Designing a minibinder against HypA

This site on the hydrogenase maturation factor HypA from Thermoproteaceae mixes greasy side chains with acids and histidines, spread over helices and loops. A binder must cover the nonpolar surface without stranding polar groups away from water. The starting design is a three-helix minibinder of 87 residues. All structures here are computed, and every statement about binding is inferred from them rather than measured.

Target sequence: MHEWSLALSIVQTLDRWARERDVQIKRVVVSVPSVSQLDLSIMREAFDMLKQDSRLSNAVLDLKVRSPKYRCRSCGYEFGQEEVDEQIKRLAGEYGEEYPLHLMPELLPTFVRCPRCGSHDIEAELSVKIDEVETI

Starting binder: SDLVEAAILWATLVRNFGGSKRGREDAKKAKAKLEEVIEMEYRFNGREKLLADKNKALAKLEKKDPKLAEEFSKIFDKVLARVEAQQ

Predicted complex (target, then binder):
Amino acid sequence: MHEWSLALSIVQTLDRWARERDVQIKRVVVSVPSVSQLDLSIMREAFDMLKQDSRLSNAVLDLKVRSPKYRCRSCGYEFGQEEVDEQIKRLAGEYGEEYPLHLMPELLPTFVRCPRCGSHDIEAELSVKIDEVETI
Amino acid sequence: SDLVEAAILWATLVRNFGGSKRGREDAKKAKAKLEEVIEMEYRFNGREKLLADKNKALAKLEKKDPKLAEEFSKIFDKVLARVEAQQ
């Protein structure tokens, strides 16, 4: 259901945007952070169903997975998804089948610490983003 | 289930991270997400499935923090009443 909720939000936001500008949408590029664990085929299916009767009715959804880069604001250490994934695995094991962060990956800095200094003052772009919109 | 996950996320932030300003702000955002998830599951999955997922979330929360399980139930009931009134 998370994929459907996201697809609905995208369609509604862009339909409103397109109606305000009196355009039709031809293509939407959406990037998702890898930590979201979204099933892209489900999200694409949801988009295809939900876009009907909207300014996106003929639009193609281009889904991309983004591997976030992380930077500690306290010590400047830069690190990749592998080091974050190790910490996330410990968190997921604590909660079992309910992985608490994929619904709100932007909250990840509260749960992840810099591997070098232990600070949780970490910056990264962790939101699902609409990267491009092409209109007719 | 997104409902069980949203409930655990909210409860974890309240219980374990409520001592800092960022943790309290994140708990507020997680509460809003939980409310959104309750409404969306009602609309897409119906009342019966939603109540089953509520019971799963309560069972997990009762094990960790019965006080937060009670608070979750209040949040859930308020959202459900609101959503049903809007139909």

Each variant edits the working design, the best binder so far, and is compared with it.

The first variant makes T12M, E25R, N55D and K64L. Binder Thr12 touches target Phe111 and Lys64 touches target Tyr95, while the other two have no steady partner. Predicted affinity is higher, and all four edits are kept. Met12 reaches target Leu91, Ala92, Tyr95, Pro100 and Phe111, and Leu64 meets target Glu94 and Tyr95. Extra nonpolar burial probably helps, though no edit is isolated.

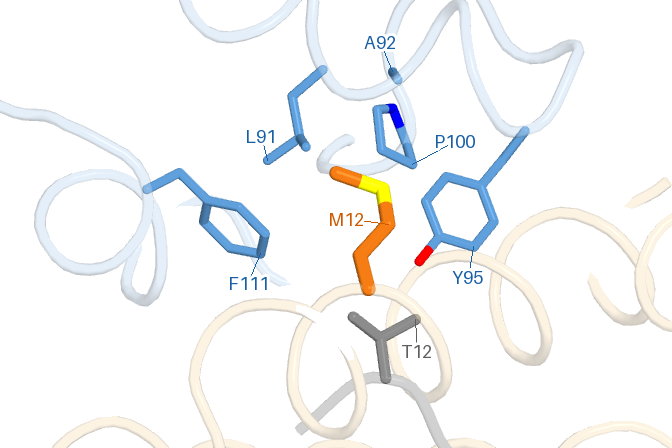
T12M near target Leu91, Tyr95, Pro100 and Phe111, with the old side chain gray, the new orange and the target blue. Each close-up shows one of several predicted models, with close polar atoms joined by dashes; the text counts only contacts that most of the models share.

Next come N16D, R43K and N45L. Of these, only Asn16 has a steady contact, a hydrogen bond to target Tyr95. This set also raises predicted affinity and joins the working design. Asp16 keeps the bond and rests against the tyrosine, while Leu45 finds target Met1. Either could contribute.

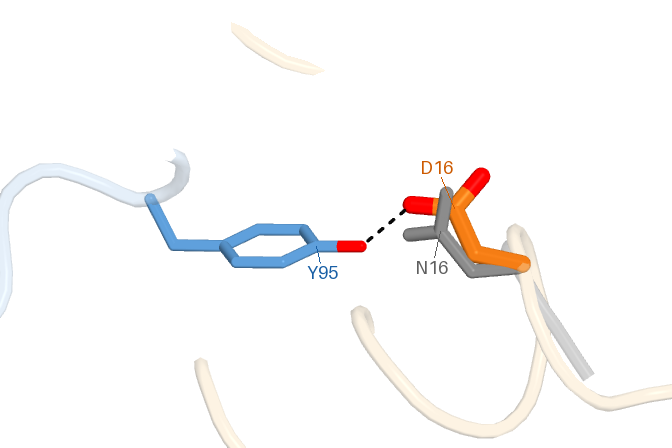
N16D beside target Tyr95, with the old binder laid onto the new pose.

A6D, L13F, D26G and E36N alter four contact positions. Ala6 grazes target Leu103, Leu13 touches target Phe111, Asp26 meets target Leu107 and hydrogen-bonds to target Thr110, and Glu36 bonds to target Ser5. Predicted affinity is far lower. No reliable complex emerges, so lost hydrogen bonds and a helix loosened by glycine are only possible causes.

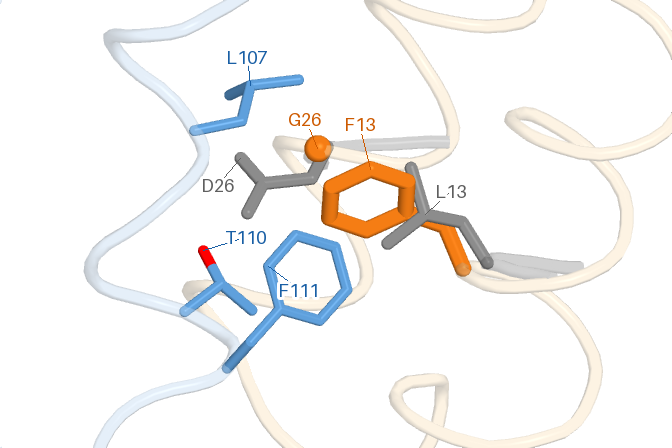
L13F and D26G with target Leu107, Thr110 and Phe111.

E5D, R22K and K60R each preserve charge. Glu5 touches target His102, Arg22 touches target Thr110, and Lys60 engages target Glu97 and the Gly96 backbone. Predicted affinity is about the same, so the working design stands. Asp5, Lys22 and Arg60 hydrogen-bond to target His102, Thr110 and the Tyr95 backbone, respectively, which suggests an even trade of polar contacts.

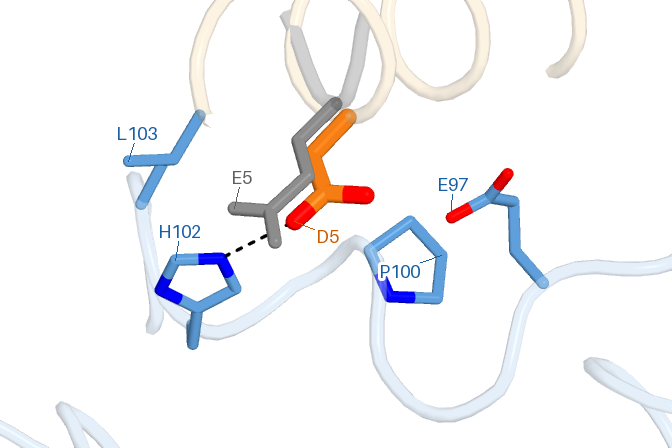
E5D among target Glu97, Pro100, His102 and Leu103.

E41D shortens a binder acid that has no steady target contact. The result is far higher predicted affinity, and the edit is carried forward. Asp41 only brushes target Met1, while binder Asp2 gains a hydrogen bond to that residue's backbone. These small changes do not explain so large a gain.

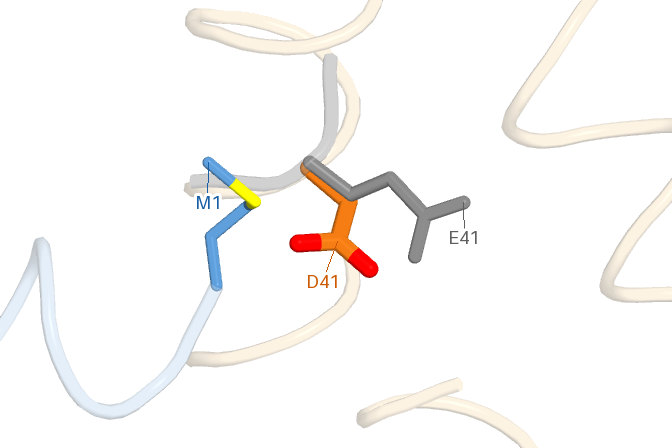
E41D beside target Met1.

The next variant combines L9M, M12Y and A30M. Leu9 lies against target Pro100, Met104, Leu107 and Phe111, Met12 spans target Tyr95, Pro100 and Phe111, and Ala30 grazes target Met104. Predicted affinity comes out far lower. Although Met30 settles against target Met104, Met9 and Tyr12 both miss target Phe111, so the nonpolar fit has probably suffered.

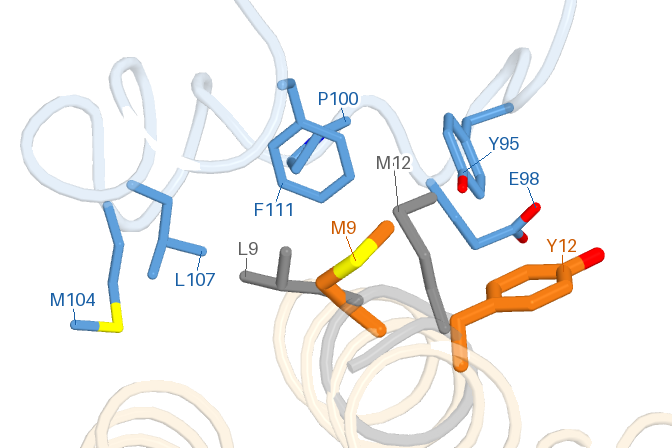
L9M and M12Y with target Tyr95, Pro100, Met104, Leu107 and Phe111.

V4K, R22E and K60Y redistribute charge. Val4 touches target Glu98, Arg22 lies on target Pro109 and Thr110, and Lys60 forms a salt bridge to target Glu98 and bonds to the target's Gly96 backbone. The variant has far lower predicted affinity. Lys4 and Glu22 hardly reach the target, and Tyr60 bonds to the target's Tyr95 backbone. Lost packing and the missing salt bridge may both matter.

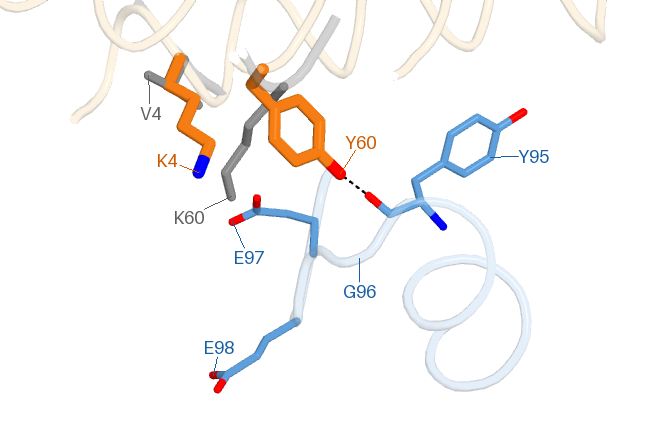
K60Y and V4K near target Tyr95, Gly96, Glu97 and Glu98.

M12V changes only the methionine spanning target Tyr95, Pro100 and Phe111. Predicted affinity is lower. Val12 retains just the tyrosine contact. A long, flexible side chain seems able to bridge this patch in a way that short threonine and valine, or rigid tyrosine, do not.

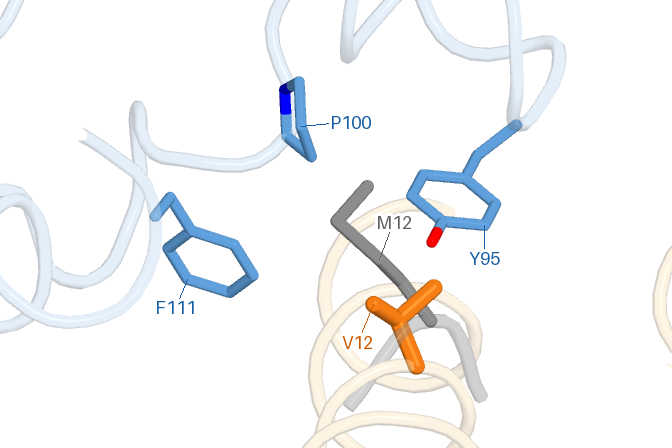
M12V against target Tyr95, Pro100 and Phe111.

Now consider V4F, L9M, L13M and D41M. Val4 touches target Glu98, Leu9 and Leu13 share target Phe111, and Asp41 brushes target Met1. Here predicted affinity is far lower, and the binder cannot be placed with confidence. Reshaping both leucines may spoil the fit, but the causes cannot be separated.

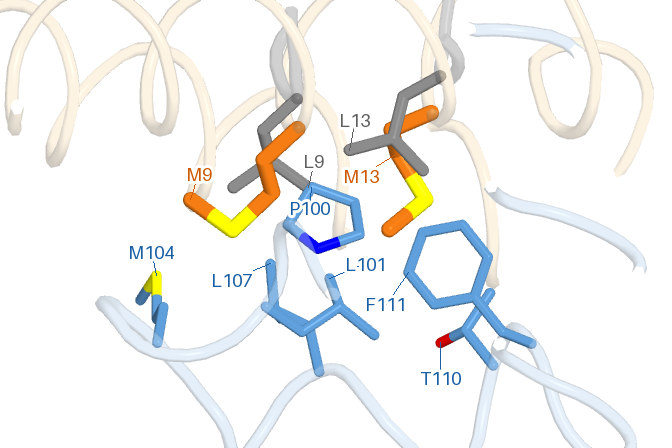
L9M and L13M with target Pro100, Met104, Leu107 and Phe111.

R15S, D16W, D26V and L45Y arrive together. Arg15 grazes target Tyr95, Asp16 and Asp26 hydrogen-bond to target Tyr95 and Thr110 respectively, and Leu45 touches target Met1. They give far lower predicted affinity and no dependable pose. Neither tryptophan nor valine accepts hydrogen bonds as aspartate does, which is one plausible cost.

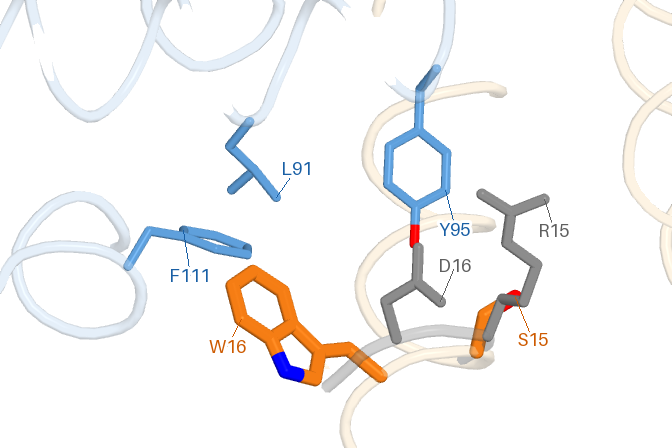
D16W and R15S near target Leu91, Tyr95 and Phe111.

I8S replaces an isoleucine that rests against target Glu98. Predicted affinity is far lower. Ser8 hydrogen-bonds to target Glu97, but neighbouring binder Leu9 loses target Pro100 and Leu107. Isoleucine's shape may help seat the first helix, a role the new bond apparently cannot fill.

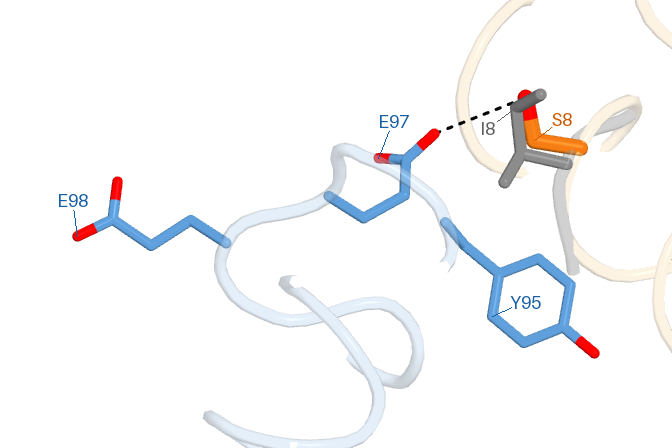
I8S beside target Tyr95, Glu97 and Glu98.

Another variant carries I8L, R15M and D26N. Ile8 touches target Glu98, Arg15 grazes target Tyr95, and Asp26 engages target Leu107 and Thr110. Again predicted affinity is far lower. Asn26 preserves its contacts and Met15 leans on the tyrosine, but Leu8 shifts to target Glu97 and binder Leu9 loses the same partners as with serine. This hints that branching at position 8 matters, without proving it.

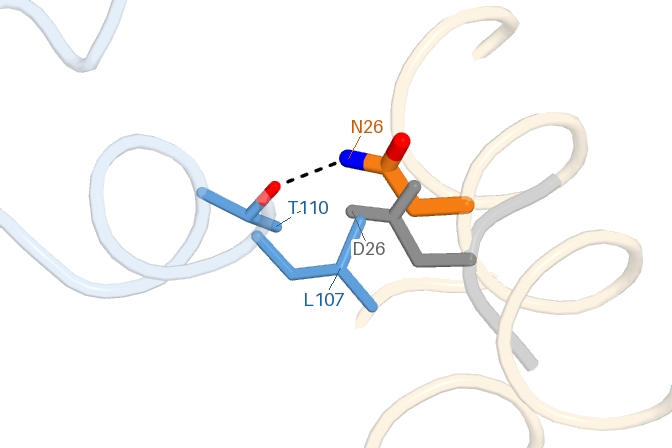
D26N with target Leu107 and Thr110.

Take next E5I, I8T and M40F. Glu5 hydrogen-bonds to target His102 near the like-charged target Glu98, which Ile8 touches, and Met40 meets target Ser5. Lower predicted affinity follows. Phe40 spreads over target Met1, Trp4, Ser5 and Leu8, and Thr8 keeps its partner, but Ile5 loses the histidine bond. The added packing seemingly fails to repay the other changes.

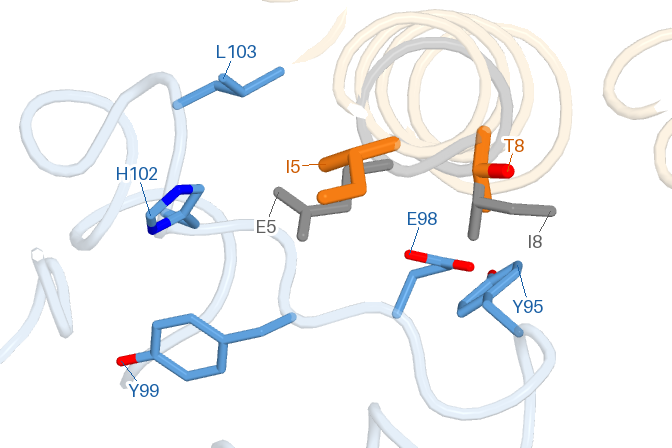
E5I and I8T near target Glu98, His102 and Leu103.

D2W, R22M, A30W and L64K span all three helices. Asp2 bonds to the backbone of target Met1 and His2, Arg22 touches target Pro109 and Thr110, Ala30 grazes target Met104, and Leu64 meets target Tyr95. Predicted affinity ends up far lower, with no trustworthy pose. Crowding by the tryptophans or lost backbone bonds could be responsible.

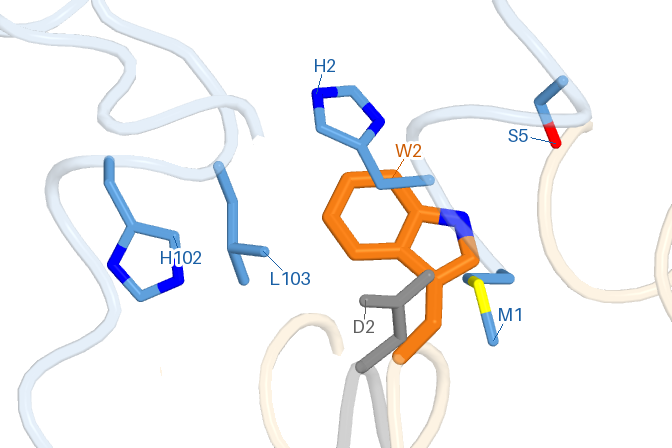
D2W with target Met1, His2 and Leu103.

L45M exchanges the leucine lying against target Met1. Predicted affinity is essentially unchanged, and leucine stays. Met45 makes the same contact, so either nonpolar side chain appears adequate.

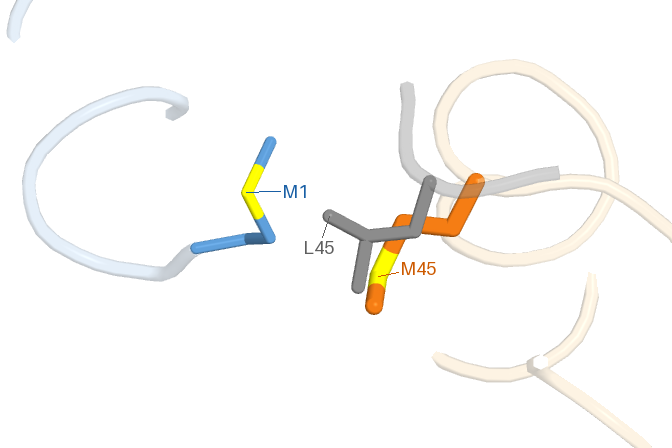
L45M beside target Met1.

In L9Y, F44G and L45N, the edits replace Leu9 on the patch around target Phe111, Phe44 on target Leu8, and Leu45 on target Met1. This combination has far lower predicted affinity. Tyr9 touches only target Leu101 and Phe111, Gly44 and Asn45 hold no steady contact, and binder Asp2 loses its backbone bonds. Disturbing two regions at once probably accounts for the drop.

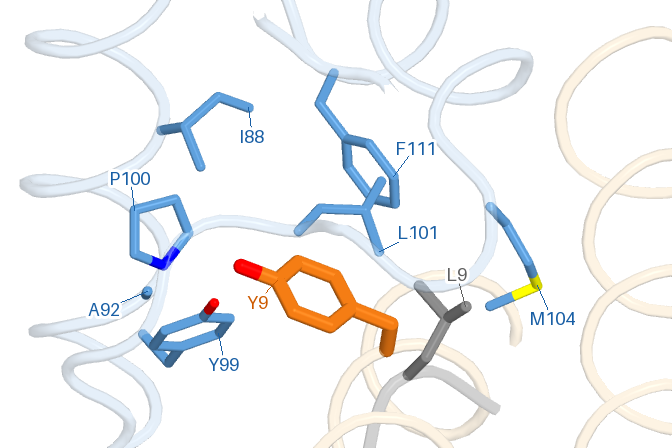
L9Y among target Pro100, Leu101, Met104 and Phe111.

D2M replaces the aspartate that bonds to the backbone of target Met1 and His2 and also touches target Leu103. Predicted affinity is far lower. Met2 touches the same residues but makes no hydrogen bonds, suggesting that the carboxylate anchors the target's amino terminus in a way packing alone cannot.

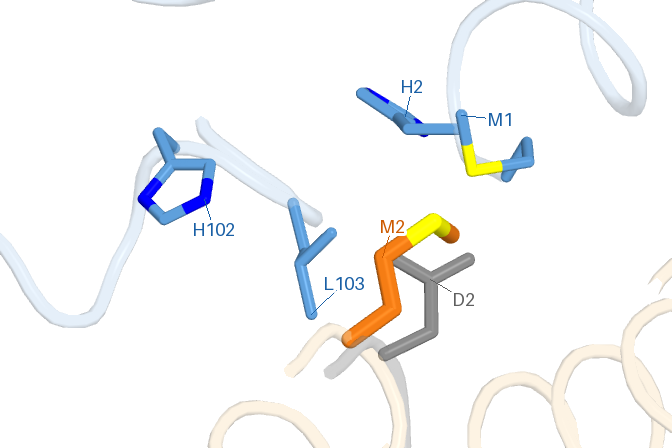
D2M with target Met1, His2, His102 and Leu103.

The best design overall carries T12M, N16D, E25R, E41D, R43K, N45L, N55D and K64L. Its predicted affinity is far higher than that of the start, and its interface is modelled with confidence.

Final binder: SDLVEAAILWAMLVRDFGGSKRGRRDAKKAKAKLEEVIEMDYKFLGREKLLADKDKALAKLEKLDPKLAEEFSKIFDKVLARVEAQQ

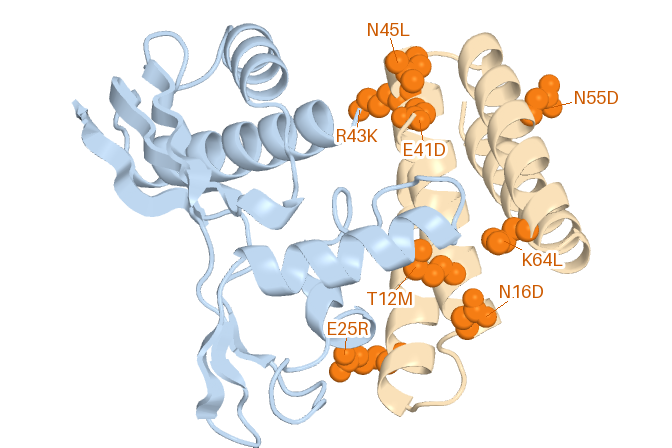
The final complex, with the target pale blue, the binder pale orange and side chains that differ from the start as orange spheres.

The predictions favor a fitted nonpolar centre, with binder Leu9, Met12, Leu13 and Phe17 gathered around target Phe111 and flexible Met12 extending to target Tyr95 and Pro100. Single edits support methionine at binder position 12, isoleucine at 8, aspartate at 2 and, for unclear reasons, aspartate at 41. Position 45 accepts leucine or methionine against target Met1.

Around that centre, the favored design keeps polar partners: binder Glu5 for target His102, Asp16 for target Tyr95, Asp26 for target Thr110 and Lys60 for target Glu98. Evidence for these is weaker because they change only in groups. The predictions discourage shrinking binder positions 8 and 12 or making position 2 nonpolar, and, less certainly, replacing Leu9 or trading hydrogen bonds for bulk.